Mutations in a minibinder designed against 8-oxo-dGTP diphosphatase

The target is 8-oxo-dGTP diphosphatase from Pseudomonadota.

Target sequence: MPITAPDAAFPTLWVAAAVLVDTRGRVLLARRPEGGHLPGHYELPGGKVALGESVAQALQRELIEELELNLAIDSTQAWRFVEHRYDDRHVVLLLFWIDNLNPDMPIQLHVHDDVQWVHPEAFSSYLVPPADLDVMTSIAARLCSN

Starting binder: QEERARRRALAEFFEALFEQPLEVLARAKLTPAGRERLRAKINSIFERVKKIGTEDFSPEDIEELQREYEEVMRRL

The two are predicted to dock like this:
Amino acid sequence: MPITAPDAAFPTLWVAAAVLVDTRGRVLLARRPEGGHLPGHYELPGGKVALGESVAQALQRELIEELELNLAIDSTQAWRFVEHRYDDRHVVLLLFWIDNLNPDMPIQLHVHDDVQWVHPEAFSSYLVPPADLDVMTSIAARLCSN
Amino acid sequence: QEERARRRALAEFFEALFEQPLEVLARAKLTPAGRERLRAKINSIFERVKKIGTEDFSPEDIEELQREYEEVMRRL
Repeated sequence: MPITAPDAAFPTLWVAAAVLVDTRGRVLLARRPEGGHLPGHYELPGGKVALGESVAQALQRELIEELELNLAIDSTQAWRFVEHRYDDRHVVLLLFWIDNLNPDMPIQLHVHDDVQWVHPEAFSSYLVPPADLDVMTSIAARLCSN
Repeated sequence: QEERARRRALAEFFEALFEQPLEVLARAKLTPAGRERLRAKINSIFERVKKIGTEDFSPEDIEELQREYEEVMRRL
């Protein structure tokens, strides 16, 4: 049930998301605009996995649509998944690790109202959605062990 | 058929994700008993992941899968 059509009582939402890491060890966070869910929260960019595409294809499509980032993404970059239960749904983030990015690469905002390259030491200074927050400690740990 | 396609897409992601711990395990510094236990755990997870493409998963099943994955990664 959770990976089929949404159950009226407790649907699962499958979201592809990217940990985008530049050559300076910073992670790209994008701020959700006013008028939507959790406005002002900085999130890992991505979006829902649509029917007819792979998870990697969904992520690639979302990064192009939201940020005009055309990155090579495939399943070998799969890194983690995290789940979070809200009152009316279950969110599962399907995370890809994409690193060695040019910190000066152009980013164009089509959905978000801000983007920041954030050092792990500064993660706690950002308001992050609960689902994304669950993984932020793991991101920091991976970057510090390098 | 759309539902089956979505399950297959999800299974592809999870299969790619759970193949990585087996490669790391070969190089991990563990006791023989610890290595055997961890290998069995990884294989058990992998078998359940294969079912994502053919069976429904509940939120509780996904939560349990996450806990087991994190336990494996912590020990590697």

All structures and binding changes here are computed from predicted interfaces, and none is measured.

The first variant is R6H, in the binder's first helix, where R6 hydrogen bonds to the backbone of target V49 and lies against L51. The mutation is predicted to be neutral and is not kept. H6 loses the hydrogen bond but rests on both target residues, which may compensate.

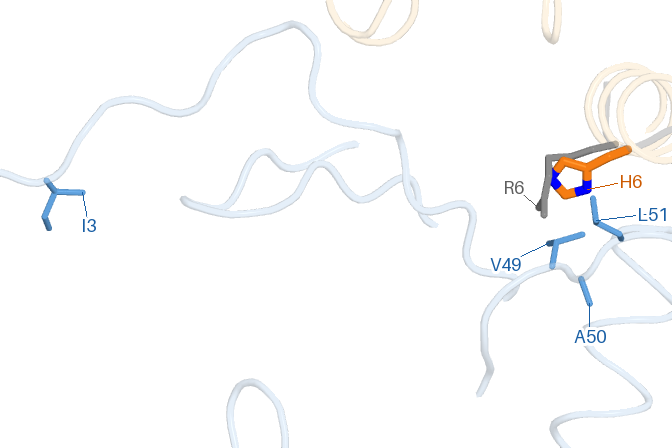
R6H beside target V49 and L51, with the old side chain in gray, the new one in orange and target residues in blue. Only one of the repeated predictions is pictured each time, with dashes for its possible hydrogen bonds; some don't hold up in repeat predictions, and the text doesn't count them.

D56I changes a binder loop residue that only grazes target T4. This variant is predicted to bind more weakly and is dropped. I56 reaches target W14, but the pose shifts: binder I62 leaves W14, P59 leaves target H90, and E60 loses its salt bridge to target R85. The new hydrophobic contact seems to displace existing ones.

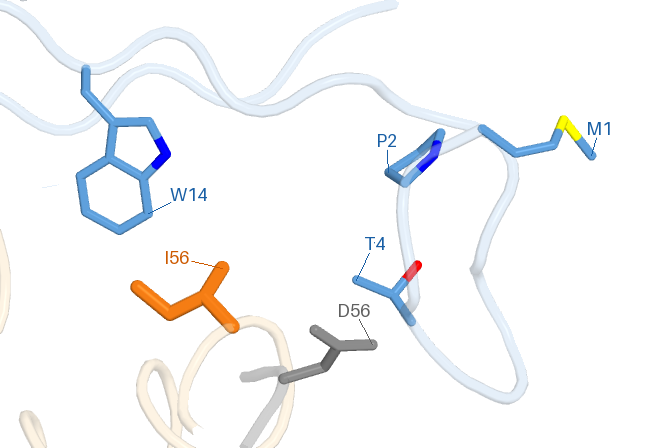
D56I with target T4 and W14.

R6L+P59W pairs another replacement of R6 with one in the third helix, where P59 sits against target H90. The modelled interaction is about the same, so the starting design stays. L6 makes only glancing contacts, while W59 spreads over target T12, W14 and H90, and the salt bridge from binder E60 disappears. Gains and losses may cancel.

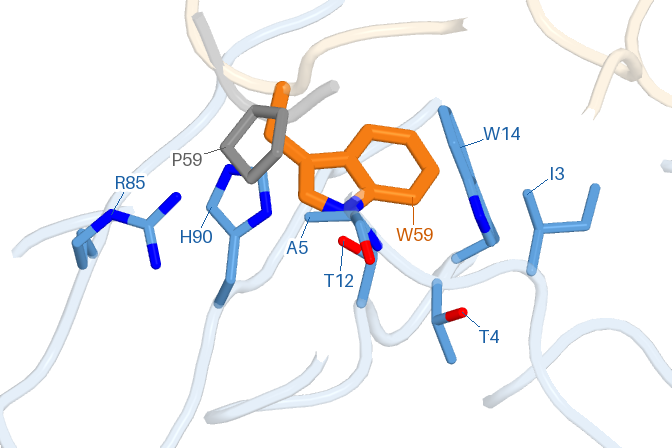
P59W with target T12, W14 and H90.

E70A shortens a third-helix side chain that brushes target R80 and F81. It is predicted to be harmless but is not adopted. A70 has no lasting target contact, suggesting that the glutamate contributes little in this design.

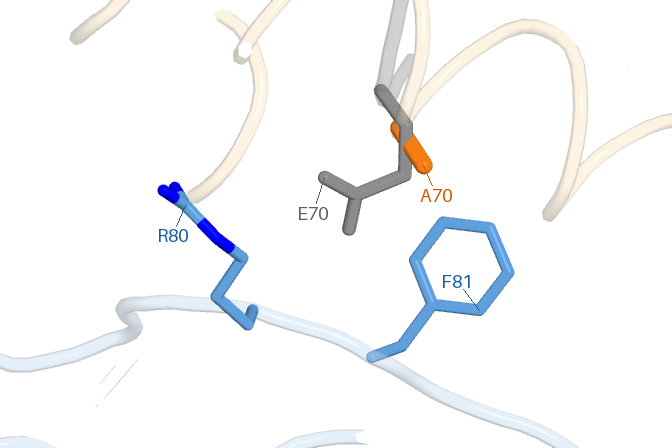
E70A with target R80 and F81.

In R7M+E63Q, binder R7 has no regular contact with the target, while E63 forms a salt bridge with target R85 but lies against the like-charged E83. Predicted binding is essentially unchanged, and the pair is left behind. M7 also stays out of the interface, and Q63 hydrogen bonds to E83. Relief from repulsion may offset the lost salt bridge.

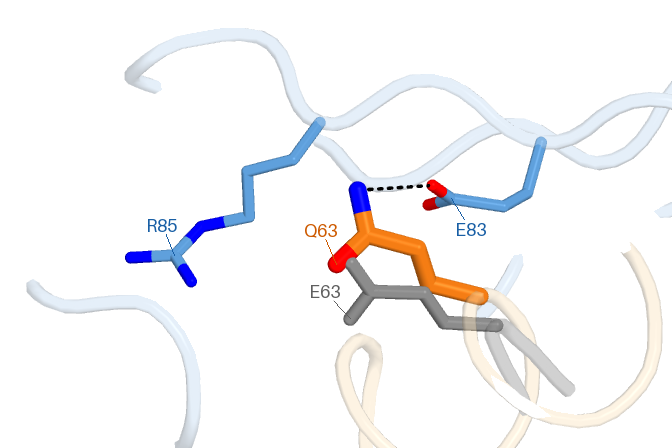
E63Q with target E83 and R85.

L10W enlarges a first-helix leucine that rests on target W14. The modelled interaction gets weaker, and L10 stays. W10 still meets W14, but binder Y69 loses its contacts with target W79 and R80. The bulky ring may disturb how the helices sit on the target.

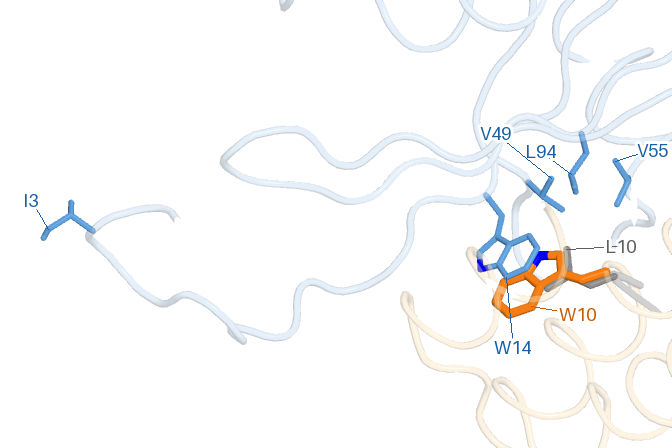
L10W with target W14, V49, V55 and L94.

R7H+E60W changes the noncontacting R7 along with E60, the third-helix salt-bridge partner of target R85. The pair is computed to be neutral and is not retained. H7 finds no steady partner, and W60 lies against R85, so contact with the ring may substitute for the charge pair.

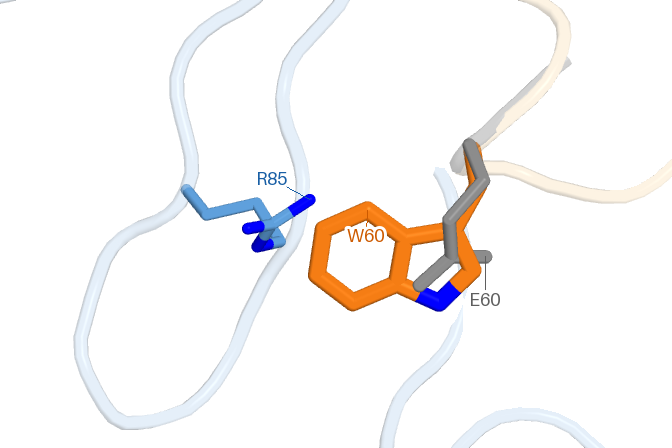
E60W with target R85.

I62L+Y69D alters two third-helix residues. I62 fits among target W14, E83, H90 and V92, while Y69 covers R80 and F81 and hydrogen bonds to the W79 backbone. The combination is predicted to be deleterious and is discarded. L62 touches only F81 and V92, D69 hardly reaches R80, and binder residues 59, 60 and 63 also lose contacts. Poorer packing is the likely cause, though either mutation could be responsible.

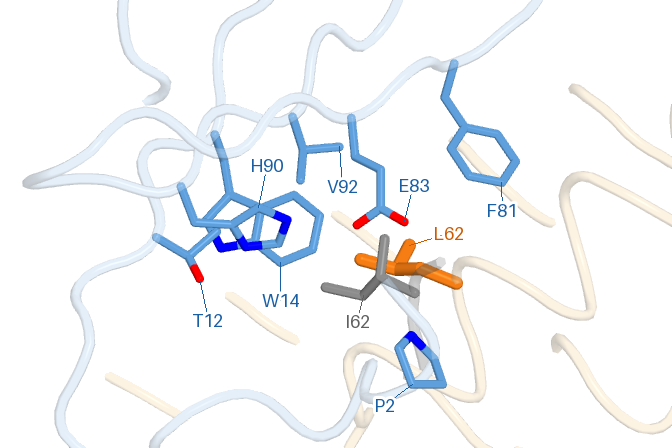
I62L with target W14, F81, E83, H90 and V92.

L17F replaces a first-helix leucine lying along target A78, W79, R80 and F81. The change is computed to be unfavorable, so L17 remains. F17 touches the same stretch, but binder Y69 loses its hold on W79, R80 and F81. The larger ring probably crowds a surface that the two helices share.

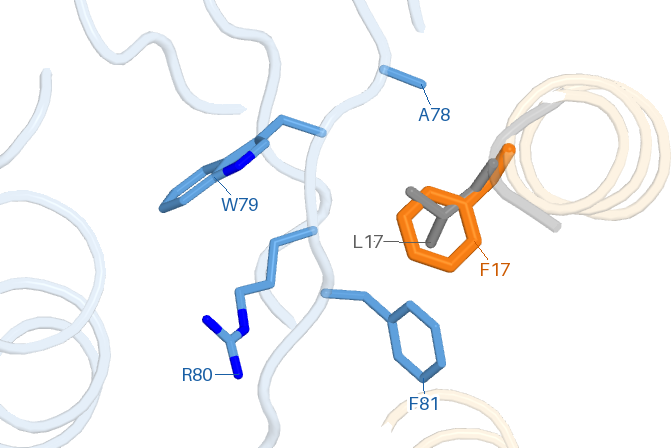
L17F with target A78, W79, R80 and F81.

Q20S+Q66K replaces two glutamines that hydrogen bond to the target backbone: Q20, in the first helix, at A78, and Q66, in the third, at E83. Q66 also lies on target F81 and V82. The pair is predicted to be neutral and is not kept. The binder takes a different pose, with S20 bonding to the backbone of target T12 and K66 making no stable contact, so this says little about either glutamine in the original pose.

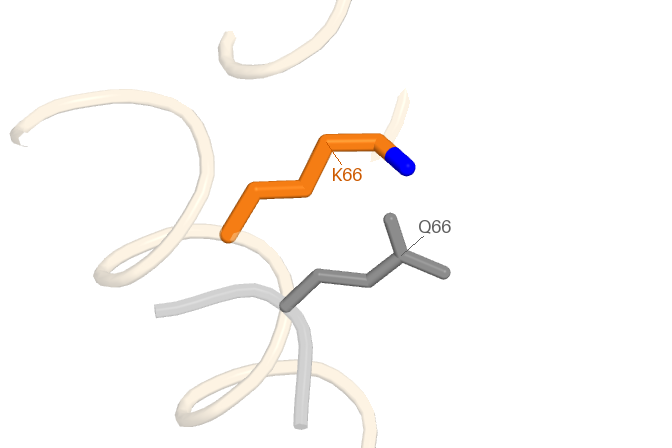
Q66K, with the old binder laid onto the new pose and no target residue close enough to draw.

E63R reverses the charge of the binder glutamate that pairs with target R85 and sits close to E83. The variant is predicted to bind more tightly and becomes the best design so far. R63 forms a salt bridge with E83, although binder Y69 loses its backbone hydrogen bond. Turning repulsion into attraction likely explains the gain, which the uncharged glutamine in R7M+E63Q does not deliver.

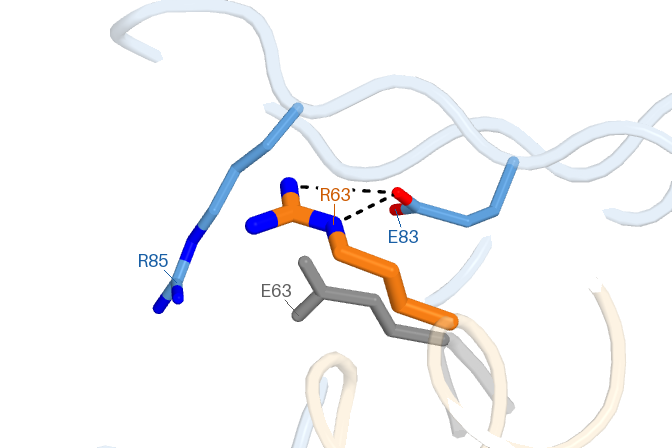
E63R with target E83 and R85.

P59G+E70H is made on the E63R design, where P59 touches target R85 and H90, and E70 now forms a salt bridge with target R80. The pair is predicted to be harmful and is set aside. G59 makes only faint contacts, H70 hydrogen bonds to R80 instead, and binder E60 loses its salt bridge to R85. Reduced packing, lost charge pairs or the flexibility of glycine could each contribute.

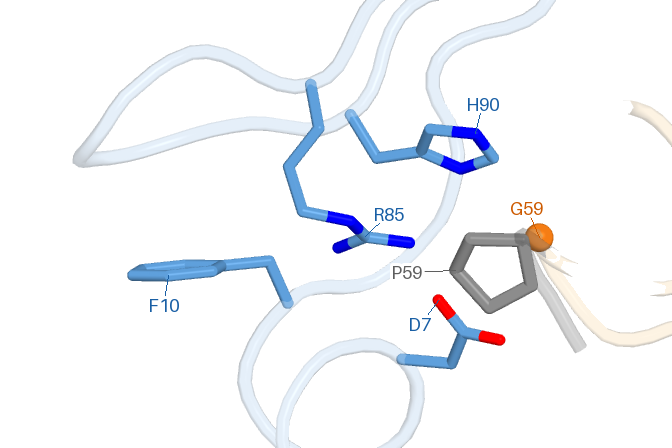
P59G with target D7, R85 and H90.

E2D+F13L shortens two first-helix residues: E2, which touches target L51, and F13, which sits in a hydrophobic patch formed by target V55, A78, L94 and F96. Predicted binding weakens, and neither mutation is kept. Both new residues retain the old partners, so the contacts do not explain the loss. Leucine may fill the patch less fully, but E2D is not tested separately.

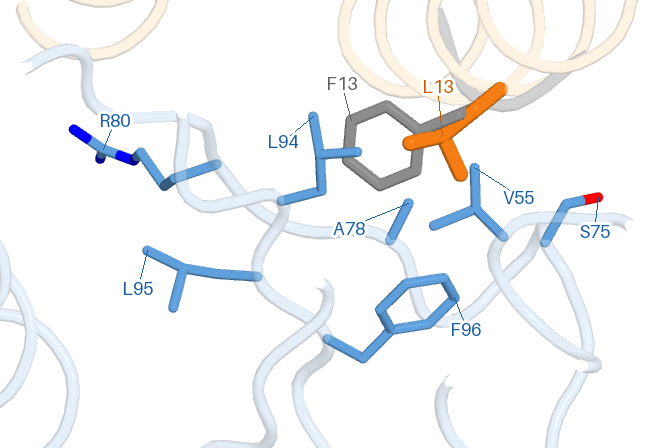
F13L with target V55, A78, L94 and F96.

L10M+F13M puts methionine in place of both the leucine on target W14 and the phenylalanine in the hydrophobic patch. The modelled interaction gets much weaker, and the variant is dropped. Yet M10 adds contacts with target V49, V55 and L94, and M13 keeps the partners of F13. Flexible chains may be poor substitutes for the original shapes, though the contacts alone show no cause.

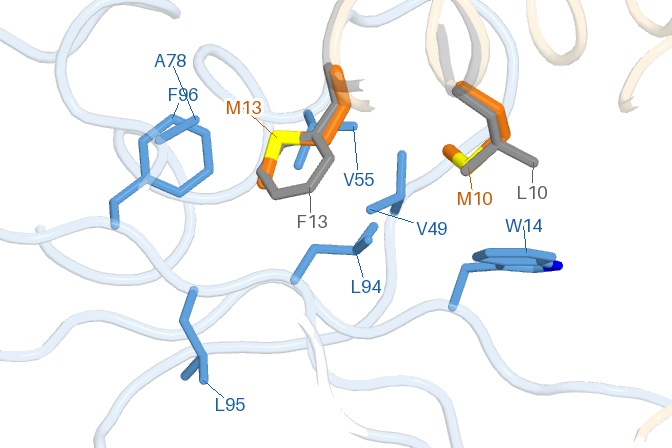
L10M+F13M with target W14, V49, V55, A78, L94 and F96.

P59E+Y69H changes the proline against target R85 and H90 and the tyrosine against target R80 and F81. Together they are predicted to be beneficial, and this variant, which retains E63R, is now the best design so far. E59 stays on H90 and takes over the R85 salt bridge from binder E60, while H69 touches only R80. A better-placed negative charge is a plausible reason, but neither mutation is tested alone.

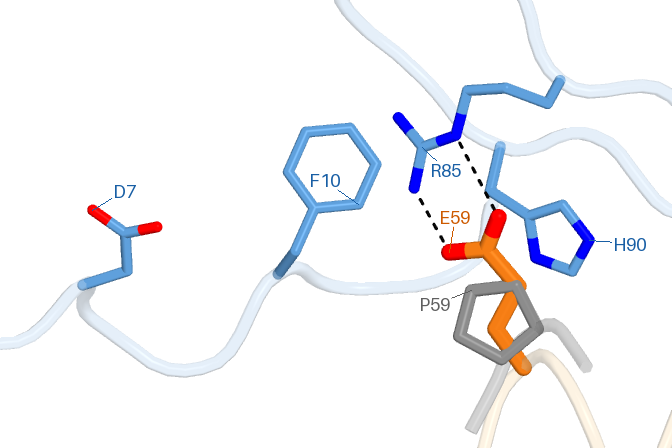
P59E with target R85 and H90.

F13D+L65I replaces the phenylalanine in the hydrophobic patch and a third-helix leucine that rests on target F81. This is computed to be strongly unfavorable and is not carried forward. No reliable pose emerges, so new contacts cannot be described. Burying aspartate among nonpolar side chains would be costly and is the likelier cause, though L65I may contribute.

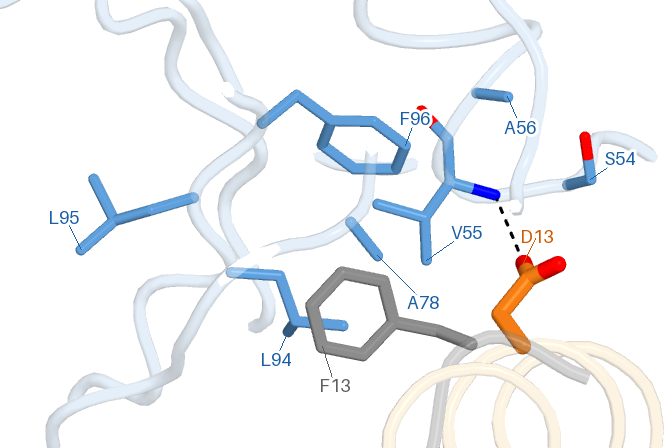
F13D with target V55, A78, L94 and F96.

Q20S is next made alone, on a design in which Q20 hydrogen bonds to the backbone of target T76 and A78. It is predicted to bind more weakly, so Q20 stays. S20 has no steady partner, and binder Q66 loses its contacts with target V82 and E83. Serine is probably too short to anchor this pose, whereas the neutral Q20S+Q66K variant sits in a different one.

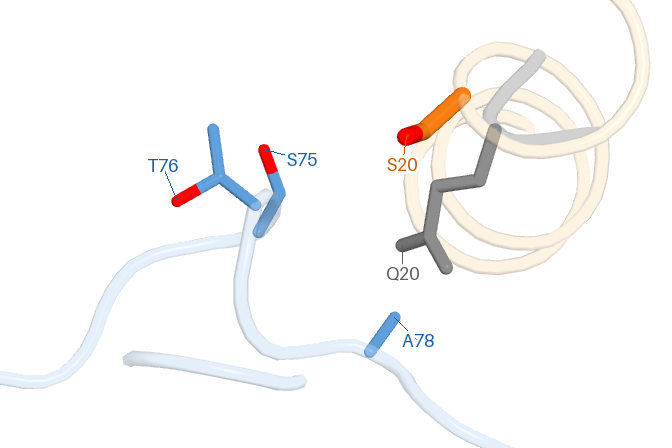
Q20S with target S75, T76 and A78.

R6H is tried again on the current design, where R6 still bonds to the backbone of target V49 and touches L51. Predicted binding hardly changes, and R6 is retained. H6 rests on V49 and L51 as before, again suggesting that the hydrogen bond is replaceable.

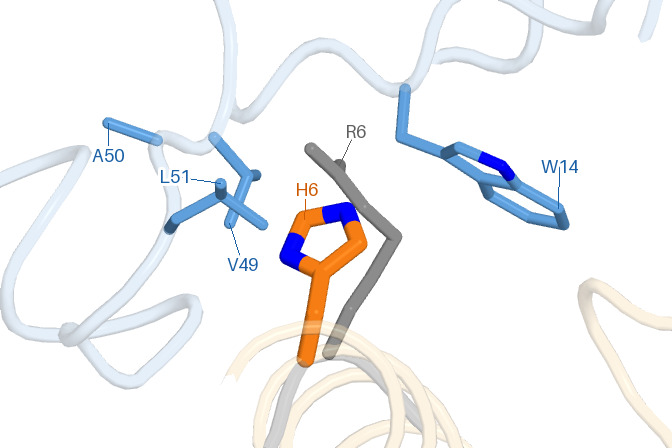
R6H with target W14, V49 and L51.

The best design overall carries P59E+E63R+Y69H. It has a confidently modelled interface and is predicted to bind much more tightly than the starting design.

Final binder: QEERARRRALAEFFEALFEQPLEVLARAKLTPAGRERLRAKINSIFERVKKIGTEDFSEEDIRELQREHEEVMRRL

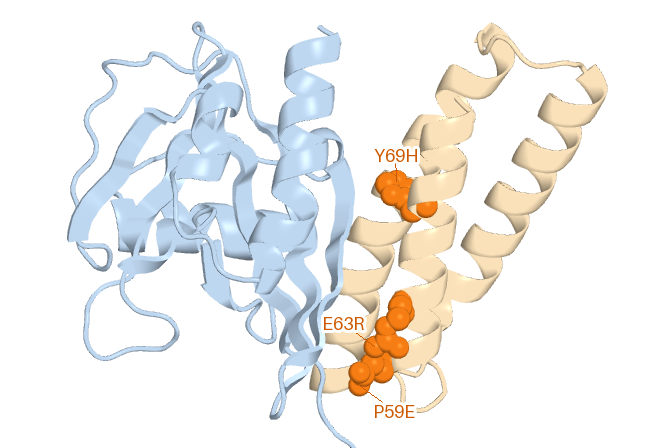
The final complex, with the target in pale blue, the binder in pale orange and the side chains that differ from the start as orange spheres.

For this target, the predictions favor a closely fitted hydrophobic core. Binder F13 sits on target V55, A78, L94 and F96, and every variant replacing it is predicted to bind more weakly, although each also carries a second mutation. Leucine suits binder positions 10 and 17, where larger aromatic rings are computed to be unfavorable. Binder F14, I62 and L65 complete the nonpolar surface against target W14 and F81, but none is tested alone.

Around that core, the predictions favor long polar side chains that reach the target backbone, as binder Q20 and Q66 do, and charges matched to their neighbors. Arginine at binder position 63, facing target E83, is the clearest predicted gain. Glutamate at 59, facing target R85, is favored in combination with histidine at 69. Binder positions 6, 7 and 60 appear tolerant. The modelled results argue against added bulk at 10 or 17, a smaller or charged residue at 13, serine at 20 in this pose, isoleucine at loop position 56, and a negative charge beside target E83.